Designing a minibinder against a DUF86 domain-containing protein

Target, a DUF86 domain-containing protein from Actinomycetes: MRTDAELAREALAHLDILRAHLDRGDYSDVLISDAVNMRLAAAIEVIERTSDDFRERAFGDRWKDIWSTRNRIAHGYAAVDGTILRATIENDLPAFESALRILLT

Starting binder: PKLREFLREFREIMREYRRERYRIMDGDGEYEGADDETKTNALSAADRAAFAEVKALLKEYDLDPEILAYLKALTPKLGFPFGAVVMAVLREVE

A model of the two together, with the target as the first chain:
């Protein structure tokens, strides 16, 4: 049984790979964006397995919005404007990552 | 005065956008009992509508550089996912 801390570290590992993909290519390249989106969805799915208390402390009321992003990716809503997903990664990923790291220290 | 007027209209757009997202996620009204696919589609539509409204408003103000700079500084404070939508607009108009 994995602890909240172990799950958070696993999610952060997915985000590290996500950033490595963006170092290799641009989000406008469908191969890069597919890989990036897959890693984002995987990170969120790992966090879904943490305790309710962990998610409340890390994200509070924002967890439902975060989960909706995973559902958007998982349902193959490629018709969803990729511009908004790209902006989500650029604008909100650092805060998501920071919230996890804070609870690990 | 131009920035102040813009922000008043912008705040109303964001207020209505926030209300609609929570209505959908909480399953209120027409979304009571809705499945995940229905809610996901509605959330995507709400995001696109907010994107279009903010873009139209910026164009109404002639993409004023002072307004653009102010919004760019404001996006980290808007919280997820509202900041992402605004940032996406800013990226598109630049």
């Amino acid at each position: 049984m994995r602890t909240d801390a172990e799950l958070a570290r696993e999610a952060l590992a997915h985000l590290d790979i996500l950033r490595a993909h963006l170092d290799r290519g641009d989000y406008s390249d469908v191969l890069i964006s597919d890989a990036v989106n897959m890693r984002l969805a995987a990170a969120i799915e790992v966090i879904e397995r943490t305790s309710d208390d962990f998610r409340e402390r890390a994200f509070g009321d924002r967890w439902k919005d975060i989960w909706s992003t995973r559902n958007r990716i998982a349902h193959g809503y490629a018709a969803v404007d990729g511009t908004i997903l790209r902006a989500t990664i650029e604008n909100d990923l650092p805060a998501f990552e920071s919230a996890l790291r804070i609870l690990l220290t | 005065p131009k920035l102040r007027e813009f922000l008043r209209e912008f705040r109303e757009i964001m207020r209505e956008y926030r209300r609609e997202r929570y209505r959908i996620m909480d399953g209120d009204g027409e979304y009571e009992g809705a499945d995940d696919e229905t809610k996901t589609n509605a959330l995507s539509a709400a995001d696109r509508a907010a994107f279009a409204e903010v873009k139209a408003l910026l164009k109404e103000y002639d993409l004023d550089p002072e307004i653009l700079a102010y919004l760019k500084a404001l996006t980290p404070k808007l919280g997820f996912p509202f900041g992402a939508v605004v940032m996406a607009v800013l990226r598109e108009v630049e």

Nothing here is measured in a lab: every structure and outcome is a computed prediction.

1. Q: What does A84M, in the binder's fourth helix, do to the starting sequence? A: It brings a large predicted loss. Binder A84 rests against target A87 and T88, and with methionine there the complex cannot be modelled with confidence. The longer side chain probably has no room against this target helix. The start remains the parent sequence.

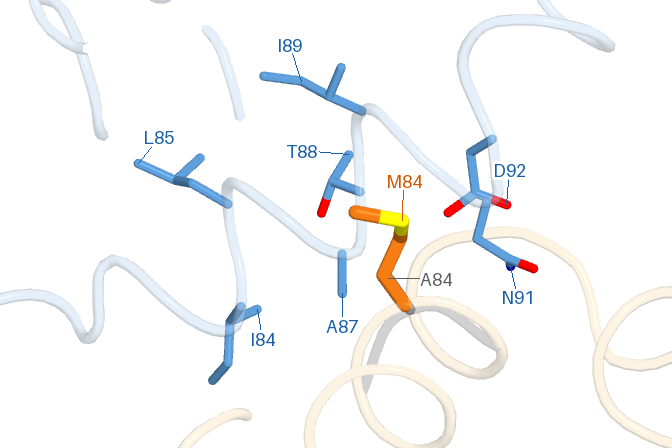
A84M laid onto the parent's pose near target A87 and T88, with the old side chain gray, the new one orange and target residues blue. The close-ups each come from a single predicted structure, whose polar contacts are dashed; the discussion ignores those that don't recur across predictions.

2. Q: How does M87A, a turn further along that helix, fare? A: This design is a far better predicted binder and becomes the parent sequence. The methionine lies against target A87, E90 and N91, whereas alanine keeps only N91. Elsewhere, binder S44 now packs against target R72 and Y77 and hydrogen-bonds to D81. Removing bulk may let the whole binder settle more favorably.

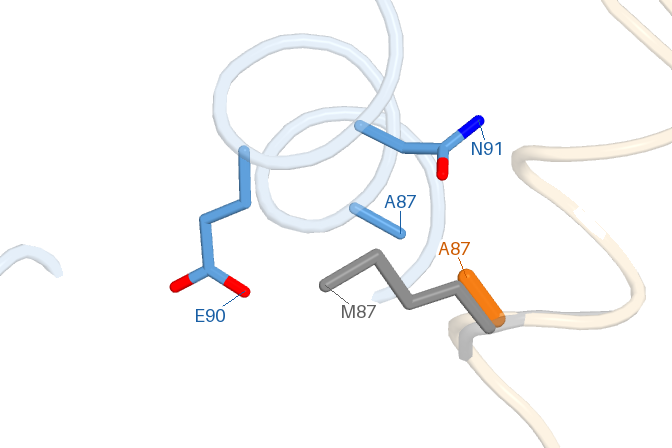
M87A beside target A87, E90 and N91.

3. Q: What follows from T40D in the binder's second helix? A: The predicted loss is large. Threonine nestles against target R72, H75 and Y77. Aspartate keeps R72 and hydrogen-bonds to H75, but both it and binder N41 lose Y77. A charged group seems a poor substitute for threonine's methyl near this ring, even with an arginine close by.

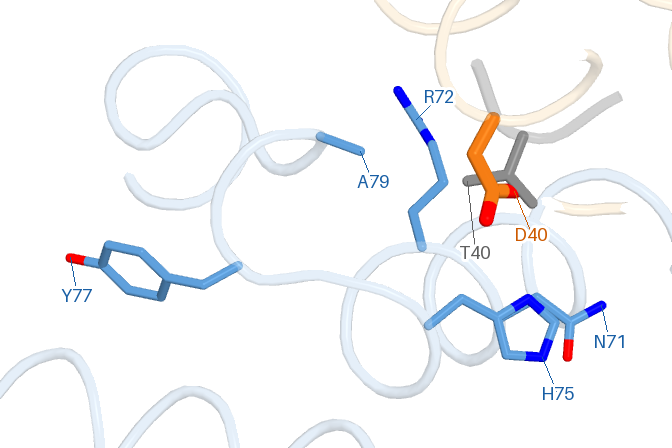
T40D among target R72, H75 and Y77.

4. Q: What about A84Y, which puts a ring on the binder's fourth helix? A: It is predicted to be strongly deleterious. Alanine's fit against target A87 and T88 gives way to a complex with no reliable arrangement. Tyrosine and methionine differ in chemistry but are both large, which points to size as the problem.

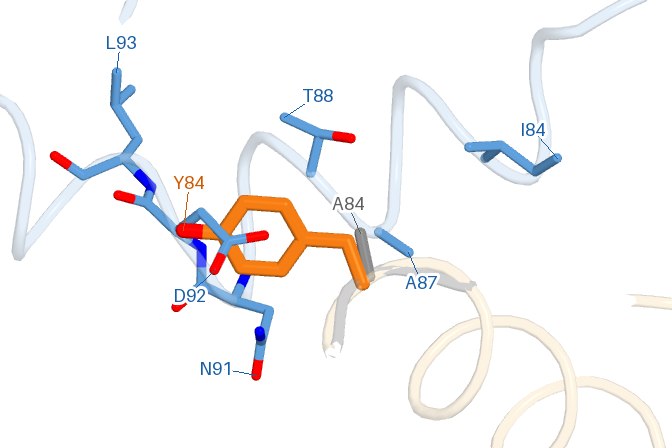
A84Y laid onto the parent's pose near target A87, T88 and N91.

5. Q: How does F80D, in the loop before the binder's fourth helix, compare with the parent sequence? A: It is a far poorer predicted binder. Phenylalanine lies against target D65, I66, T88 and D92, while the aspartate design cannot be placed confidently. It likely suffers both from losing nonpolar surface and from bringing a negative charge near two others.

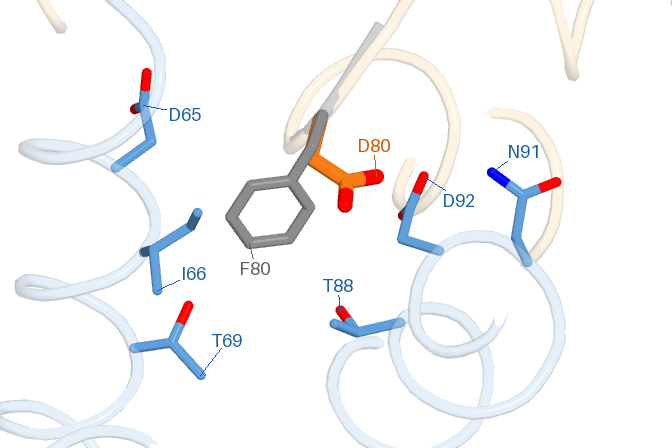
F80D laid onto the parent's pose among target D65, I66, T88 and D92.

6. Q: What is the effect of N41R in the binder's second helix? A: It gives a predicted gain and joins M87A in the parent sequence. Arginine gives up asparagine's hydrogen bond to target Y77 but still lies against that residue, and binder E37 now meets target H75. Arginine's flat, charged end often pairs well with aromatic rings, which may account for the gain.

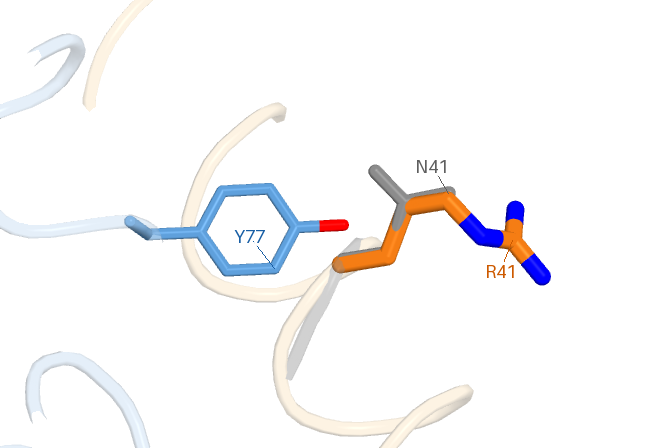
N41R beside target Y77.

7. Q: What happens with S44I, a turn along the same helix? A: The result is a predicted loss. Isoleucine still contacts target R72 and Y77 but cannot make serine's hydrogen bond to D81. Binder A88 also leaves target I84, although binder Y22 gains hydrogen bonds to target D61 and D65. The small hydroxyl appears to suit this polar spot better than nonpolar bulk.

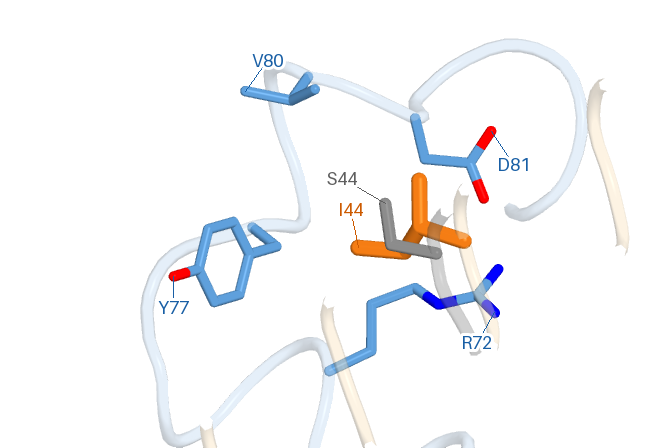
S44I among target R72, Y77, V80 and D81.

8. Q: How does D47A, also in the second helix, turn out? A: Predicted binding falls sharply. Binder D47 forms a salt bridge with target R72, while alanine only grazes R72 and I84. Binder S44 stops packing against R72 too, suggesting that the aspartate both offsets the arginine's charge and holds it in position.

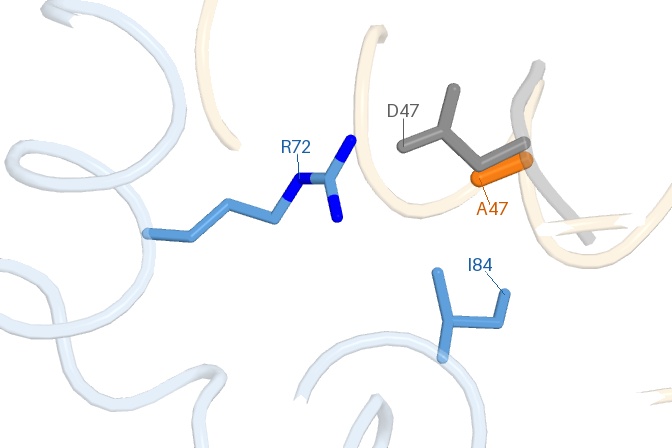
D47A near target R72 and I84.

9. Q: And L43H, in that same helix? A: It is predicted to be neutral, and the parent sequence keeps leucine. Either side chain merely brushes target S68 and R72, so the position probably contributes little. A new contact between binder V85 and target I84 makes no evident difference.

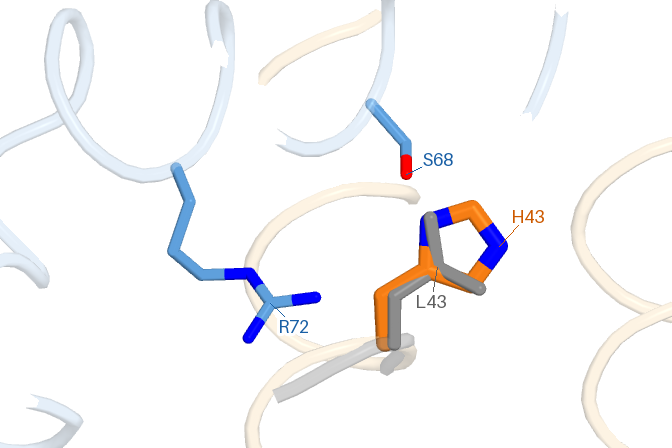
L43H near target S68 and R72.

10. Q: What does adding a hydroxyl to the binder's loop through F80Y do? A: It causes a large predicted loss. Tyrosine retains the contacts with target D65, I66, T88 and D92, adds a hydrogen bond to T69, and makes another from its backbone to R62. These contacts do not explain the result, though confining a polar group can cost more than its hydrogen bond returns.

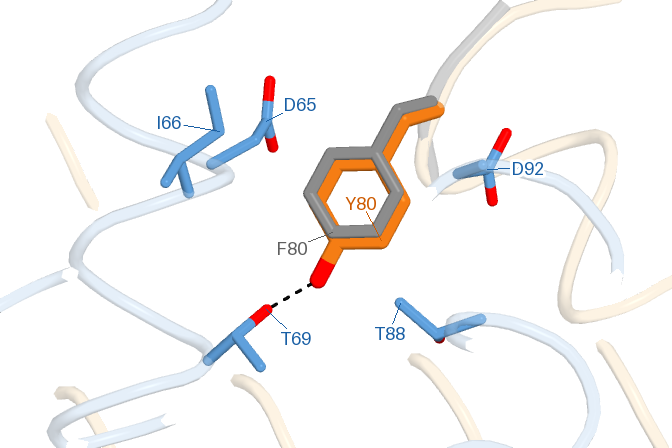
F80Y among target D65, I66, T69, T88 and D92.

11. Q: How does F80P fare at that position? A: This design is a poorer predicted binder, though the drop is smaller than with aspartate or tyrosine. Proline touches target R62 and D92 but gives up D65, I66 and T88. Its compact ring probably cannot span the surface that phenylalanine covers.

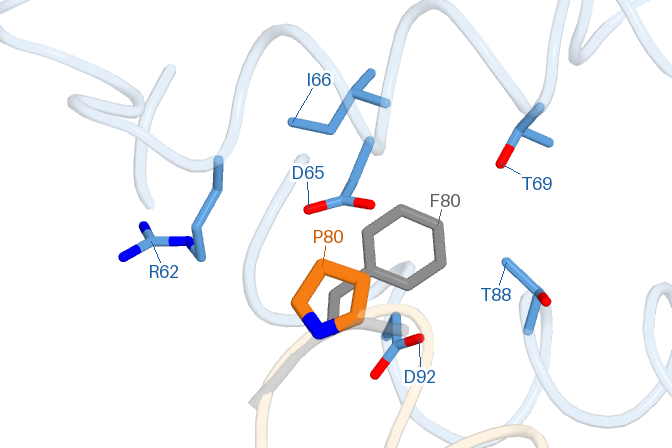
F80P with target R62, D65, I66, T88 and D92.

12. Q: What comes of R21V in the binder's first helix? A: The mutation is predicted to be strongly deleterious. Binder R21 makes a salt bridge with target D65 and a hydrogen bond to S68, despite lying near the like charge of target R72. Valine can make neither bond, which may be why no dependable model of the complex emerges.

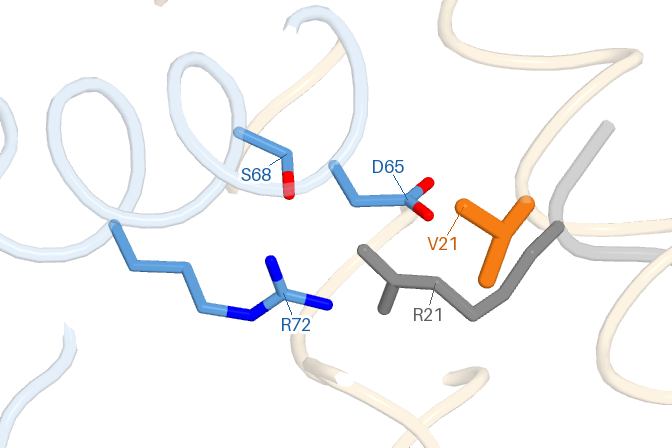
R21V near target D65, S68 and R72.

13. Q: What does F80L, a nonpolar swap in the binder's loop, yield? A: It yields a large predicted loss. Where phenylalanine sits against target D65, I66, T88 and D92, leucine leaves the binder's placement uncertain. Nonpolar character alone seems insufficient, and the four replacements together suggest a preference for a flat, unsubstituted aromatic ring. Why proline costs least is unclear.

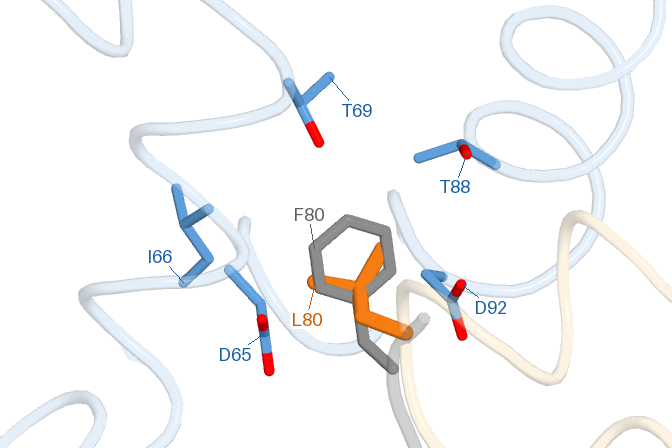
F80L among target D65, I66, T88 and D92.

14. Q: How does D36H, early in the binder's second helix, compare? A: It is a poorer predicted binder than the parent sequence. Aspartate and histidine both make only glancing contact with target N71 and H75, so the contacts offer no explanation. One possibility is that the negative charge helps stabilize the start of the binder's own helix.

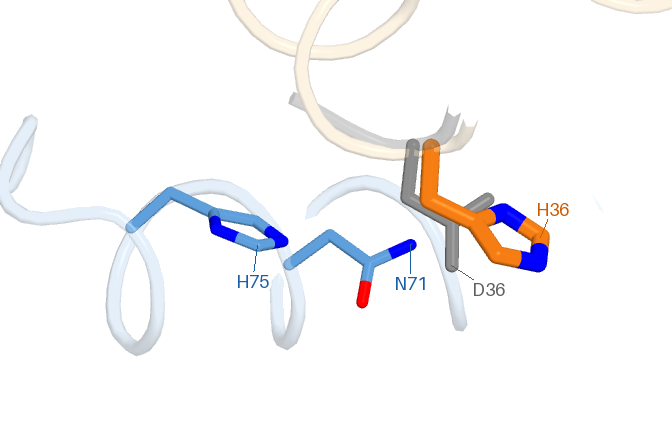
D36H near target N71 and H75.

15. Q: What happens with P81A, next to F80 in the binder's loop? A: It is predicted to be beneficial and enters the parent sequence. Alanine keeps proline's contact with target D65 and adds a backbone hydrogen bond to D92, plausibly because it has the backbone NH that proline lacks. Binder Y22 also comes to rest against target D65, hydrogen-bonding to it and to the backbone of D61.

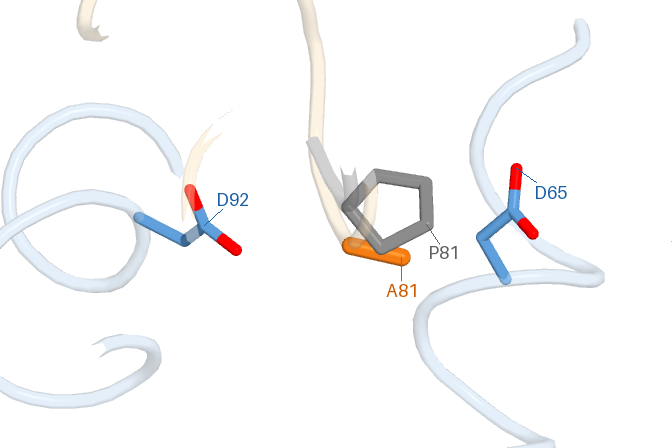
P81A beside target D65 and D92.

16. Q: What does R21N, a polar swap in the binder's first helix, do? A: It makes a far poorer predicted binder. Asparagine hydrogen-bonds to target R72 but loses arginine's links to D65 and S68. Binder M25 shifts from target K64 and D65 to S68 and N71, and binder Y22 loses its bond to target D61. As with valine, the likely shortfall is reach and positive charge.

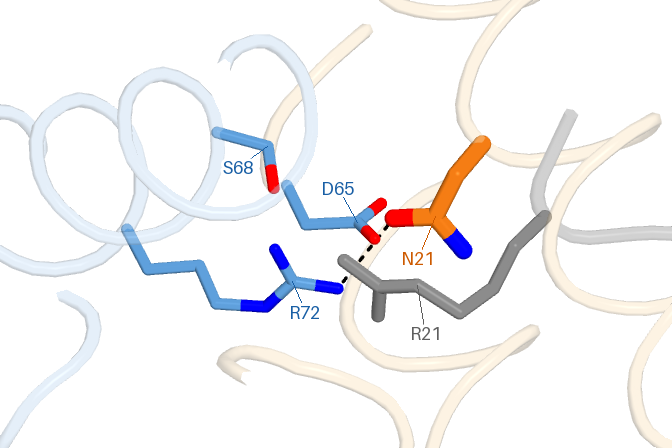
R21N near target D65, S68 and R72.

The best design carries M87A, N41R and P81A, and is a far better predicted binder than the start, with a confidently modelled interface: PKLREFLREFREIMREYRRERYRIMDGDGEYEGADDETKTRALSAADRAAFAEVKALLKEYDLDPEILAYLKALTPKLGFAFGAVVAAVLREVE

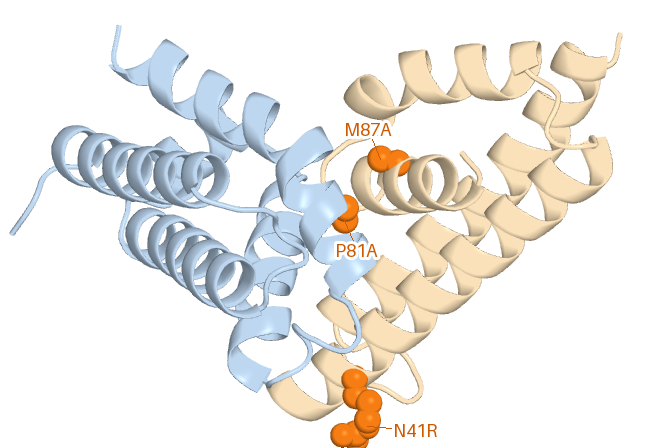
The whole final complex, with the target pale blue, the binder pale orange and side chains that differ from the start as orange spheres.

Against this target, the predictions favor two complementary charges on the binder: R21, reaching target D65 and S68, and D47, pairing with target R72. In the loop they favor phenylalanine at 80, over target I66 and T88, followed by alanine at 81, whose backbone can bond to target D92. On the fourth helix they favor small side chains, with alanine at both 84 and 87. Around target Y77, the preferred binder residues are threonine at 40, arginine at 41 and serine at 44, which also bonds to target D81.

The final model has further salt bridges from binder D26, R48 and R91 to target K64, D81 and E90, respectively, but no mutation tests their worth. Binder position 43 accepts histidine as readily as leucine, while 36 does better as aspartate than as histidine despite little contact.

The predictions disfavor bulk at binder positions 84 and 87, short uncharged residues at 21 and 47, aspartate at 40, isoleucine at 44, and every replacement tried for F80. They also caution against judging by hydrogen bonds alone: F80Y adds them for a large predicted loss, while N41R gives one up for a predicted gain.